Scientist: What surface does this nanobody cover on its target, the UPF0122 protein KBH84_02965 from Proteocatella?

The target is: MEIDKFVHLNKLFILYKNLLTEKQSTILEYYFGEDLSLGEISDEMSVSRQAVFDTIKRCEGILFDYESKLGLFRKETEENQKLEKIMSILDEISKDYNLKDDRIDVIRDICKELSE

The starting binder is: QVQLQESGGGLVQAGGSLRVSCAASGRTSSILVTAWFRQAPGKEREFLAAMSRRGRTYYGDSVRGRFTISRDYAKNSVDLQLDGLRPEDTAVYYCAAMDVAALDRDPSYYAYWGQGTQVTVSS

Predicted structure:
């Protein structure tokens, strides 16, 4: 299923927020975190509703552009898929051979740490 | 990339009810707010109701309590239930969508528009 644009952009925002201006980041924190209307964000930031809308649209373009050039979300997704496959194979091996080895738990912990 | 299609309009007697539905096709993952507007001949487009993808609703003042916006998950549509219809509710009803998750009554923020469905209320 295709991820919706809001969720996708929120993930990009988390990855790239330190590359945005403070004003842009603050508007997007309200936008992604608070489910506020344009009017509510406008009041919080003391700017017009049009300025809020324009900032959100600009930031969407910036975030997609960063991702097109840097690919951090794509790389994270690919890495997490590989980590899940590793953990799945570990589970299969443990079950197939009835293994009770603390080193398997250490490997799982490392995989979980890498996927955070 | 997004196409919106309204349905459910028609002729109804005063006091009656109708349900209009908005179906979306194309890149629907970019639709974050869906709204209903209407336009009578010679008048400006009037905001009726909006719904965010997460279910937050916002209503226009003139239709509060008579019209209800809802999502039909089975049809994957955003519907507007029109109750207590009056002759002055006669208009073309338009579905619109925004790719920013911020409820607003101003039509200029809405990037996608349907072709409209006629609702006619006889006296």
């Amino acid at each position: 299923m295709e991820i919706d644009k809001f969720v996708h952009l929120n993930k990009l925002f988390i990855l790239y927020k330190n590359l945005l201006t403070e004003k842009q980041s603050t508007i997007l924190e309200y936008y992604f975190g608070e489910d506020l209307s344009l009017g509510e964000i406008s009041d919080e930031m003391s700017v017009s509703r049009q300025a809020v809308f324009d900032t959100i649209k600009r930031c969407e373009g910036i975030l997609f552009d960063y991702e097109s050039k840097l690919g951090l979300f794509r790389k994270e997704t690919e890495e997490n898929q590989k980590l899940e496959k590793i953990m799945s194979i570990l589970d299969e091996i443990s079950k197939d051979y009835n293994l009770k080895d603390d080193r398997i738990d250490v490997i799982r912990d490392i995989c979980k740490e890498l996927s955070e | 990339q997004v196409q919106l299609q309204e349905s459910g309009g028609g002729l109804v007697q005063a006091g009656g009810s109708l349900r209009v539905s908005c179906a979306a096709s194309g890149r629907t993952s970019s639709i974050l707010v869906t709204a209903w507007f209407r336009q009578a001949p010679g008048k400006e487009r009037e905001f009726l109701a909006a719904m965010s993808r997460r279910g937050r609703t916002y209503y226009g003042d003139s239709v509060r309590g008579r019209f209800t916006i809802s999502r039909d998950y089975a049809k994957n549509s955003v519907d507007l239930q029109l109750d207590g219809l009056r002759p002055e509710d006669t208009a073309v009803y338009y579905c619109a969508a925004m790719d920013v998750a911020a409820l607003d009554r101003d039509p200029s923020y809405y990037a996608y528009w349907g072709q409209g469905t006629q609702v006619t209320v006889s006296s």

Colleague: A largely helical patch. The target's Phe6, Tyr31, Leu38, Phe53 and Ile56 offer hydrophobic surface, alongside charged residues such as Asp4, Lys5, Asp35, Glu40, Arg49 and Lys57. All three binder loops, CDR1 to CDR3, reach it. Numbering is sequential along each chain, not by an antibody scheme. However plausible, the structures and binding effects here are computed, not measured.

Scientist: Each candidate swaps binder residues in the baseline, the best design so far. What about Leu32→Val in CDR1?

Colleague: Leu32 rests against the target's Phe6. Predicted affinity falls, and no reliable binding arrangement emerges. Valine may be too short to cover that ring well.

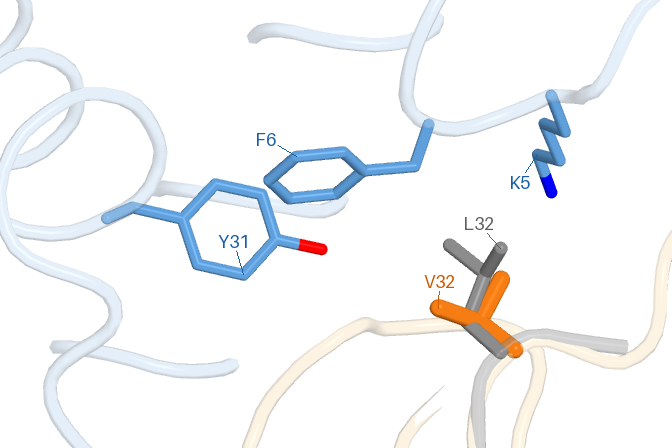
Leu32→Val, with the old side chain gray, the new one orange, and target Lys5, Phe6 and Tyr31 blue. Only one of the repeated predictions is pictured each time, with dashes for its possible hydrogen bonds; some don't hold up in repeat predictions, and the text doesn't count them.

Scientist: And Tyr109→Asp in CDR3?

Colleague: Tyr109 lies against the target's Leu38, Gln50 and Phe53 and hydrogen-bonds to the Gln50 backbone. This candidate is a poorer predicted binder, with an uncertain placement. A small, charged side chain probably suits that partly hydrophobic surface badly.

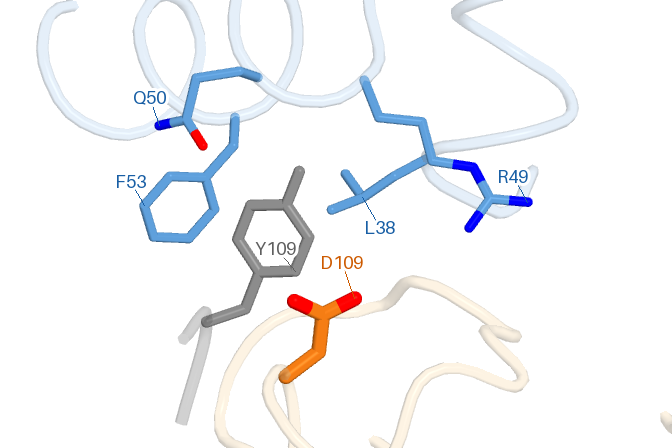
Tyr109→Asp beside target Leu38, Arg49, Gln50 and Phe53.

Scientist: What does Val100→Leu/Asp104→Thr do?

Colleague: In CDR3, Val100 nestles among the target's Tyr31, Phe53, Ile56 and Lys57, while Asp104 touches target Leu38 and forms a salt bridge with Arg49. The modelled interaction gets weaker, leaving no dependable contacts to inspect. Leucine may crowd its site, and threonine lacks the charge for a salt bridge, but their effects can't be separated.

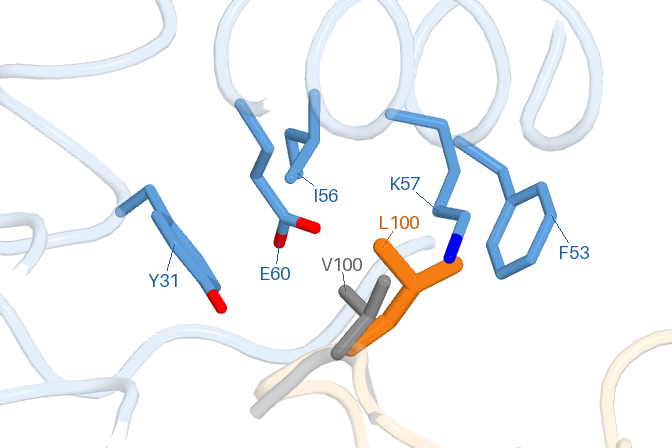
Val100→Leu laid onto the baseline pose, with target Tyr31, Phe53, Ile56, Lys57 and Glu60.

Scientist: How about Tyr109→Arg?

Colleague: This again replaces the ring lying on target Leu38, Gln50 and Phe53. It is predicted to destabilize the complex, and the binding geometry is unclear. Since either charge fares worse, losing the aromatic packing is a likely cause.

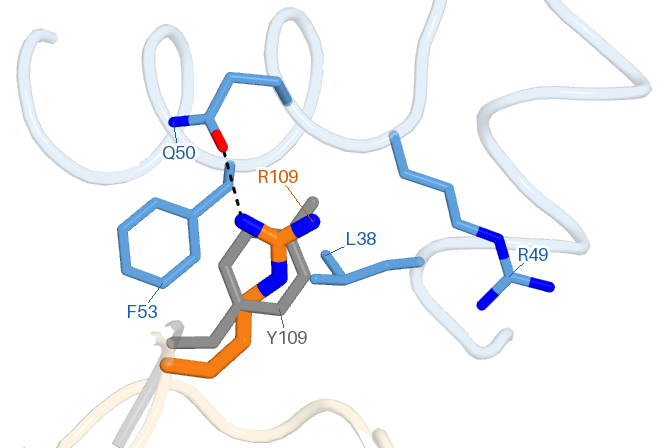
Tyr109→Arg with target Leu38, Arg49, Gln50 and Phe53.

Scientist: What happens with Arg53→Lys/Asp99→Glu?

Colleague: Arg53 in CDR2 leans on the target's Asp4 and pairs with its charge. Asp99 in CDR3 forms salt bridges with target Lys5 and Lys57, near the like-charged Glu60. Predicted affinity drops, and the binder can't be placed with confidence. Both charges are preserved, so side-chain shape or reach probably matters at one position or both.

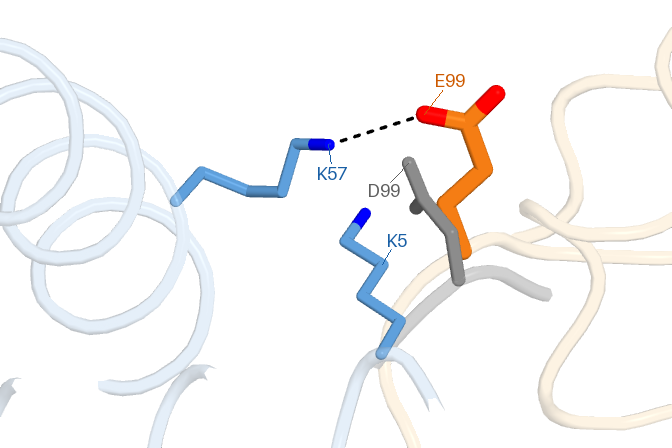
Asp99→Glu near target Lys5 and Lys57.

Scientist: And Val33→Thr in CDR1?

Colleague: Val33 has no consistent contact with the target. The candidate is a far better predicted binder and becomes the baseline. Thr33 has no consistent contact either, but CDR2 gains some: Ser52 hydrogen-bonds to target Asp35, Arg53 meets target Phe6, and Arg54 hydrogen-bonds to the backbone of target Phe32. Threonine resembles valine with a hydroxyl replacing a methyl, which might influence how the loops settle, though the contacts don't show how.

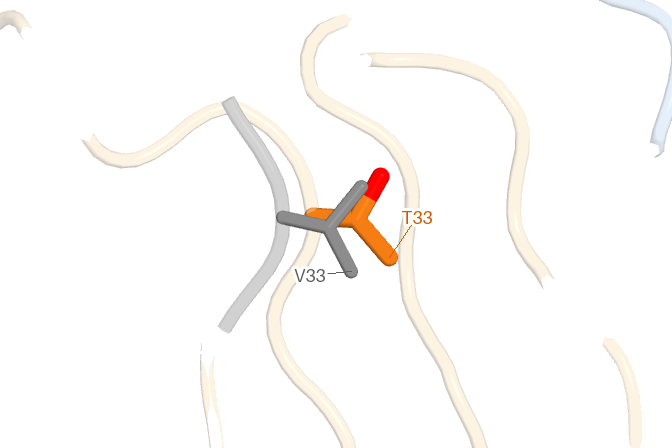
Val33→Thr, with no target residue close enough to be drawn.

Scientist: What about Ser52→Asn?

Colleague: Ser52 makes that hydrogen bond to the target's Asp35. Predicted affinity rises, so the swap is kept. Asn52 bonds to the same partner, while the binder's Leu103 loses its packing against target Ser37. The longer amide may reach the carboxylate more comfortably, but the contacts alone don't explain the gain.

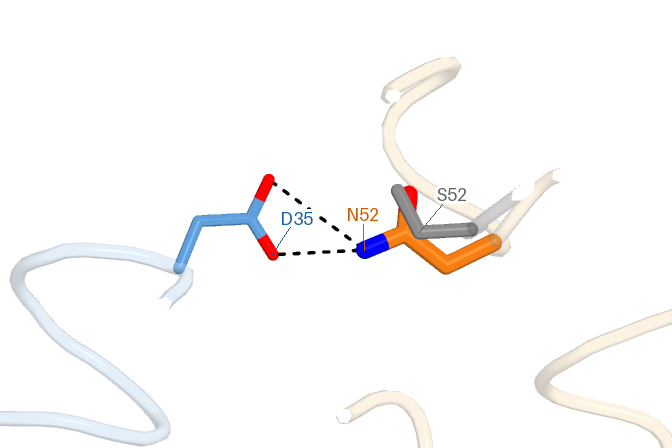
Ser52→Asn beside target Asp35.

Scientist: How does Ser108→Lys/Tyr109→Phe fare?

Colleague: Ser108 in CDR3 has no regular target partner. Tyr109 now lies against target Leu38, Arg49, Gln50 and Phe53, still bonding to the Gln50 backbone. The pair is predicted to stabilize the complex and joins the baseline. Lys108 hydrogen-bonds to target Gln50, and Phe109 keeps the ring's packing without the hydroxyl's bond. The binder's Asp104 also gains packing against target Arg49, while Asp99 loses packing against target Lys5. The hydroxyl seems dispensable in this setting, but neither swap can take the credit alone.

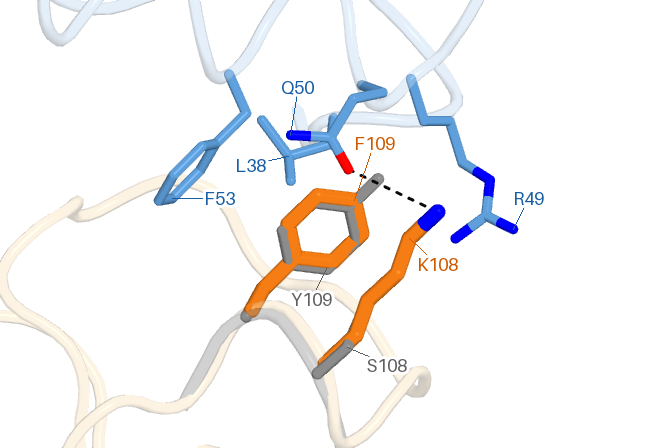
Ser108→Lys/Tyr109→Phe with target Leu38, Arg49, Gln50 and Phe53.

Scientist: What does Leu32→Val do on this baseline?

Colleague: Leu32 still rests on the target's Phe6. The modelled interaction gets much weaker. Val32 also touches Phe6, so no lost partner accounts for the drop. Perhaps a shorter side chain, branched next to the backbone, fits the ring less well.

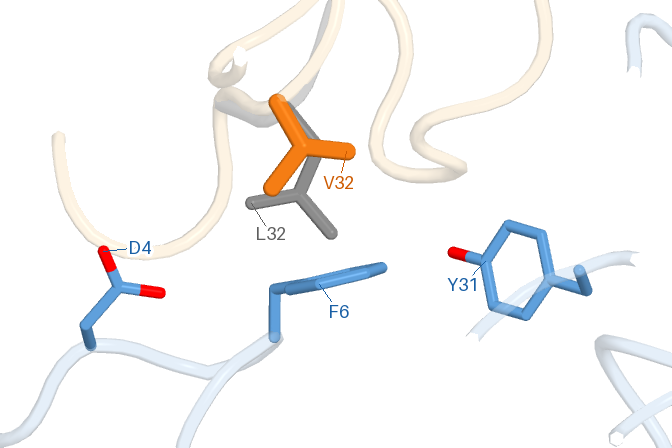
Leu32→Val near target Asp4, Phe6 and Tyr31.

Scientist: And Asp104→Asn/Asp106→Glu in CDR3?

Colleague: Asp104 sits against the target's Leu38 and Arg49, forming a salt bridge with the latter, which Asp106 only grazes. Predicted affinity falls sharply, and no trustworthy arrangement emerges. Asparagine keeps roughly the shape but removes the charge, making the salt bridge a suspect, although Glu106 may contribute.

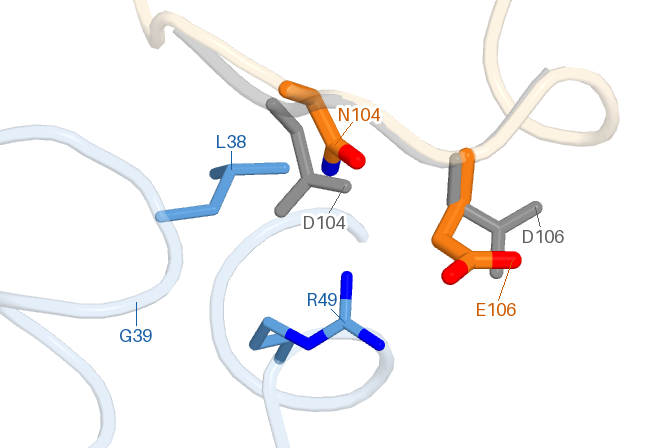
Asp104→Asn/Asp106→Glu laid onto the baseline pose, with target Leu38, Gly39 and Arg49.

Scientist: What about Asp104→Trp?

Colleague: This changes only the aspartate paired with target Arg49 and touching Leu38. It gives a far poorer predicted binder whose position on the target is unresolved. Tryptophan removes the charge and adds considerable bulk, so a small acid seems to suit this spot better.

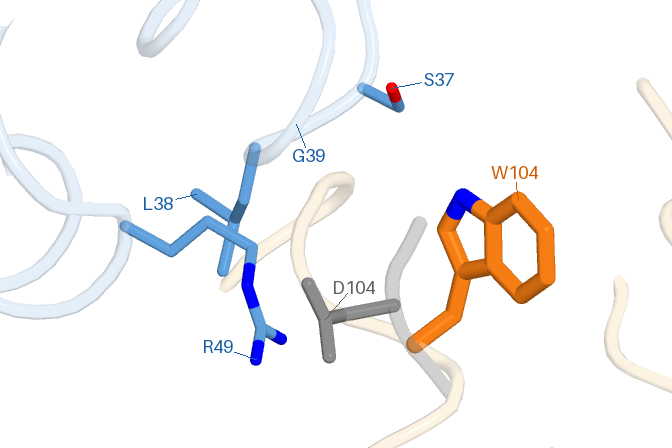
Asp104→Trp laid onto the baseline pose, with target Ser37, Leu38, Gly39 and Arg49.

Scientist: What comes of Ser29→Ile in CDR1?

Colleague: In this baseline, Ser29 just brushes the target's Glu2, Ile3 and Lys5. Predicted affinity is essentially unchanged, and serine stays. Ile29 settles against target Glu2, but a charged residue at the chain's end probably offers little hydrophobic surface to bury.

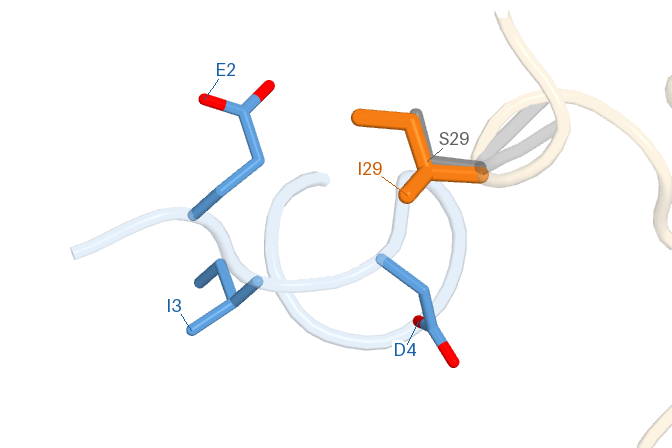
Ser29→Ile beside target Glu2, Ile3 and Asp4.

Scientist: And Asp99→Ile/Ala102→Met?

Colleague: Asp99 pairs with the target's Lys5 and Lys57, and Ala102, also in CDR3, tucks against target Tyr31, Ser37 and Leu38. The swaps are predicted to destabilize the complex greatly, and the new contacts are uncertain. Lost charge pairing, crowding by methionine, or both could be responsible.

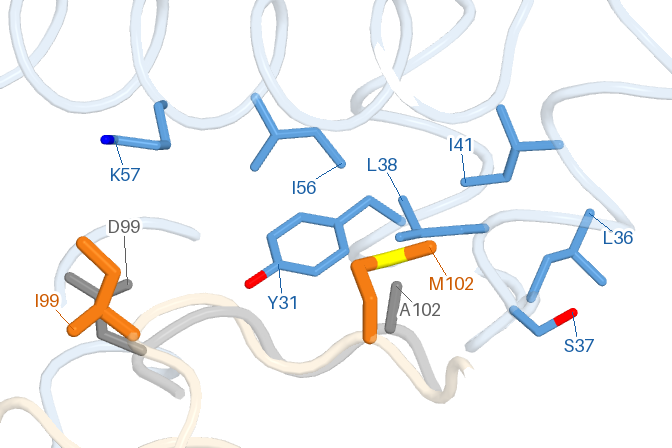
Asp99→Ile/Ala102→Met with target residues including Tyr31, Ser37, Leu38 and Lys57.

Scientist: How about Ala101→Ser/Ala102→Phe?

Colleague: Ala101 touches the target's Phe6 and Tyr31, with its backbone hydrogen-bonded to Tyr31, while Ala102 meets target Tyr31, Ser37 and Leu38. This is a much poorer predicted binder. Both positions keep their partners, Phe102 additionally reaches target Ile41, Phe53 and Ile56, and the binder's Asp106 gains a salt bridge with target Arg49. However, the binder's Arg54 and Val100 lose their packing against target Phe6 and Ile56, respectively, and Leu103 loses a backbone-to-backbone hydrogen bond with target Leu38. The large ring may pry its neighbours away, though serine's polarity could also carry a cost.

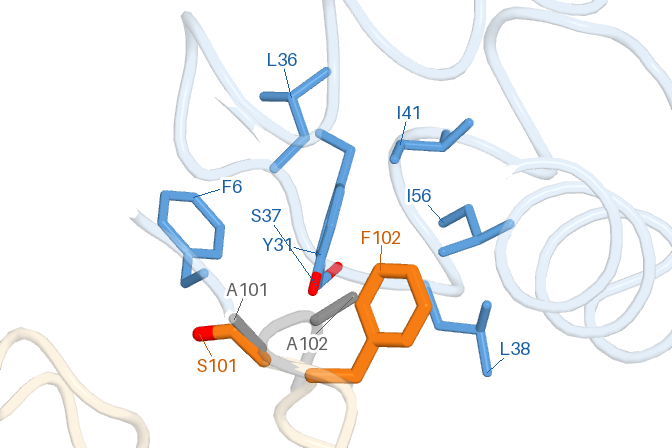
Ala101→Ser/Ala102→Phe with target residues including Phe6, Tyr31, Leu38, Ile41 and Ile56.

Scientist: What does Asp99→Tyr do?

Colleague: Asp99 bridges to target Lys5 and Lys57 while lying near Glu60. The modelled interaction gets weaker. Tyr99 leans on Lys57 with the salt bridges gone. Elsewhere, the binder's Arg56 gains packing against target Asp35, and Asp106 pairs with target Arg49. Attraction to the lysines apparently outweighs those gains and any relief from Glu60's repulsion.

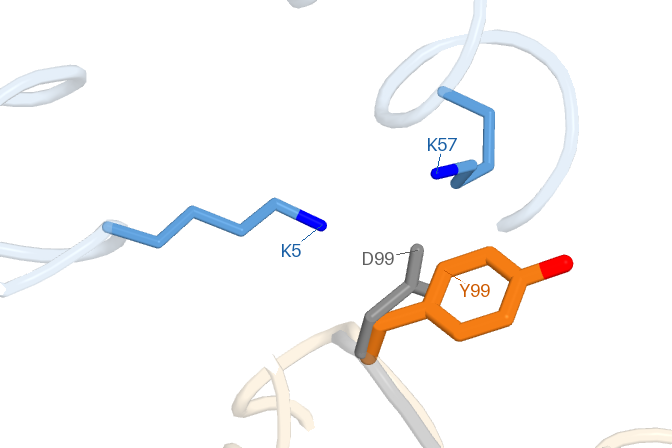
Asp99→Tyr near target Lys5 and Lys57.

Scientist: And Met98→Glu/Ala102→Asp?

Colleague: Met98 in CDR3 scarcely reaches the target's Phe53, and Ala102 sits against target Tyr31, Ser37 and Leu38. Predicted affinity falls steeply, with no convincing placement for the binder. Putting carboxylates by hydrophobic groups probably strips away their water without compensation, though either swap could dominate.

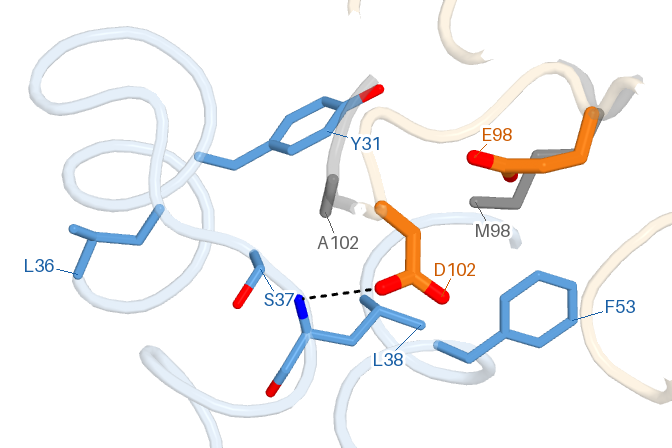
Met98→Glu/Ala102→Asp with target Tyr31, Leu36, Ser37, Leu38 and Phe53.

Scientist: What about Leu32→Met?

Colleague: Leu32 has target Phe6 as its partner. The modelled interaction stays about as strong, so leucine remains. Met32 touches target Lys5 as well as Phe6. The binder's Asp99 loses its salt bridge to target Lys5 and its proximity to Glu60, but gains packing against Lys57. The binder's Arg56 also settles against target Asp35, and Asp106 pairs with target Arg49. These shifts may cancel out, and methionine plausibly supplies the reach that valine lacks.

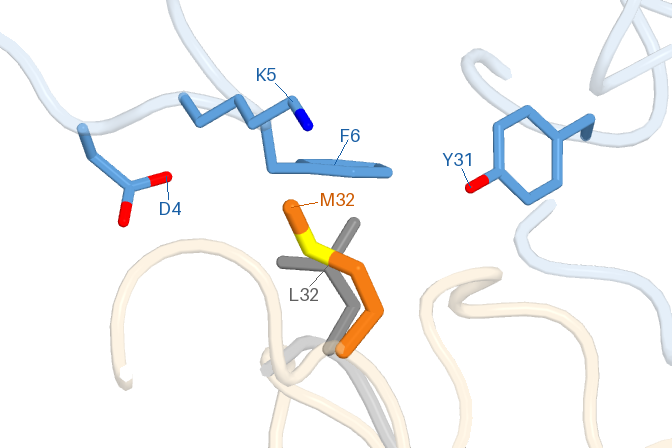
Leu32→Met beside target Asp4, Lys5, Phe6 and Tyr31.

Scientist: Which design comes out best overall?

Colleague: The one carrying Val33→Thr/Ser52→Asn/Ser108→Lys/Tyr109→Phe. It is a far better predicted binder than the start, with moderate confidence in its modelled interface.

Its sequence is: QVQLQESGGGLVQAGGSLRVSCAASGRTSSILTTAWFRQAPGKEREFLAAMNRRGRTYYGDSVRGRFTISRDYAKNSVDLQLDGLRPEDTAVYYCAAMDVAALDRDPKFYAYWGQGTQVTVSS

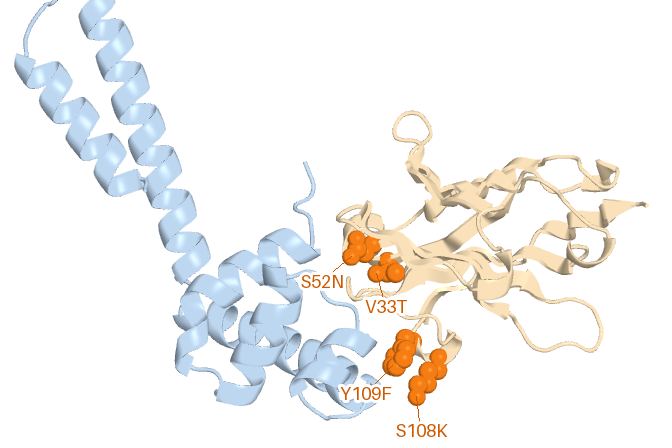
The whole final complex, with the target pale blue, the binder pale orange, and side chains that differ from the start as orange spheres.

Scientist: So what does this target want from a binder?

Colleague: The predictions favor a CDR3 with compact hydrophobic side chains, Val100, Ala101 and Ala102, around the target's Tyr31, and an aromatic ring at binder position 109 against target Leu38 and Phe53. Beside these, they favor short acids: Asp99 facing target Lys5 and Lys57, and Asp104 facing target Arg49. Lys108 offers a hydrogen bond to target Gln50, though its support comes only together with Phe109.

In CDR1, they favor leucine or methionine at position 32 against target Phe6, and threonine at 33, whose benefit appears indirect. In CDR2, they prefer asparagine to serine at 52, facing target Asp35, while the binder's Arg53, Arg54 and Arg56 engage the target's Asp4, Phe6, Phe32, Asp35 and Glu40.

They argue against shortening binder position 32 to valine, putting a charge at 109, or trading the acids at 99 and 104 for bulky rings. Added bulk or polarity at 100 to 102 also looks unfavorable, although that evidence comes entirely from paired swaps.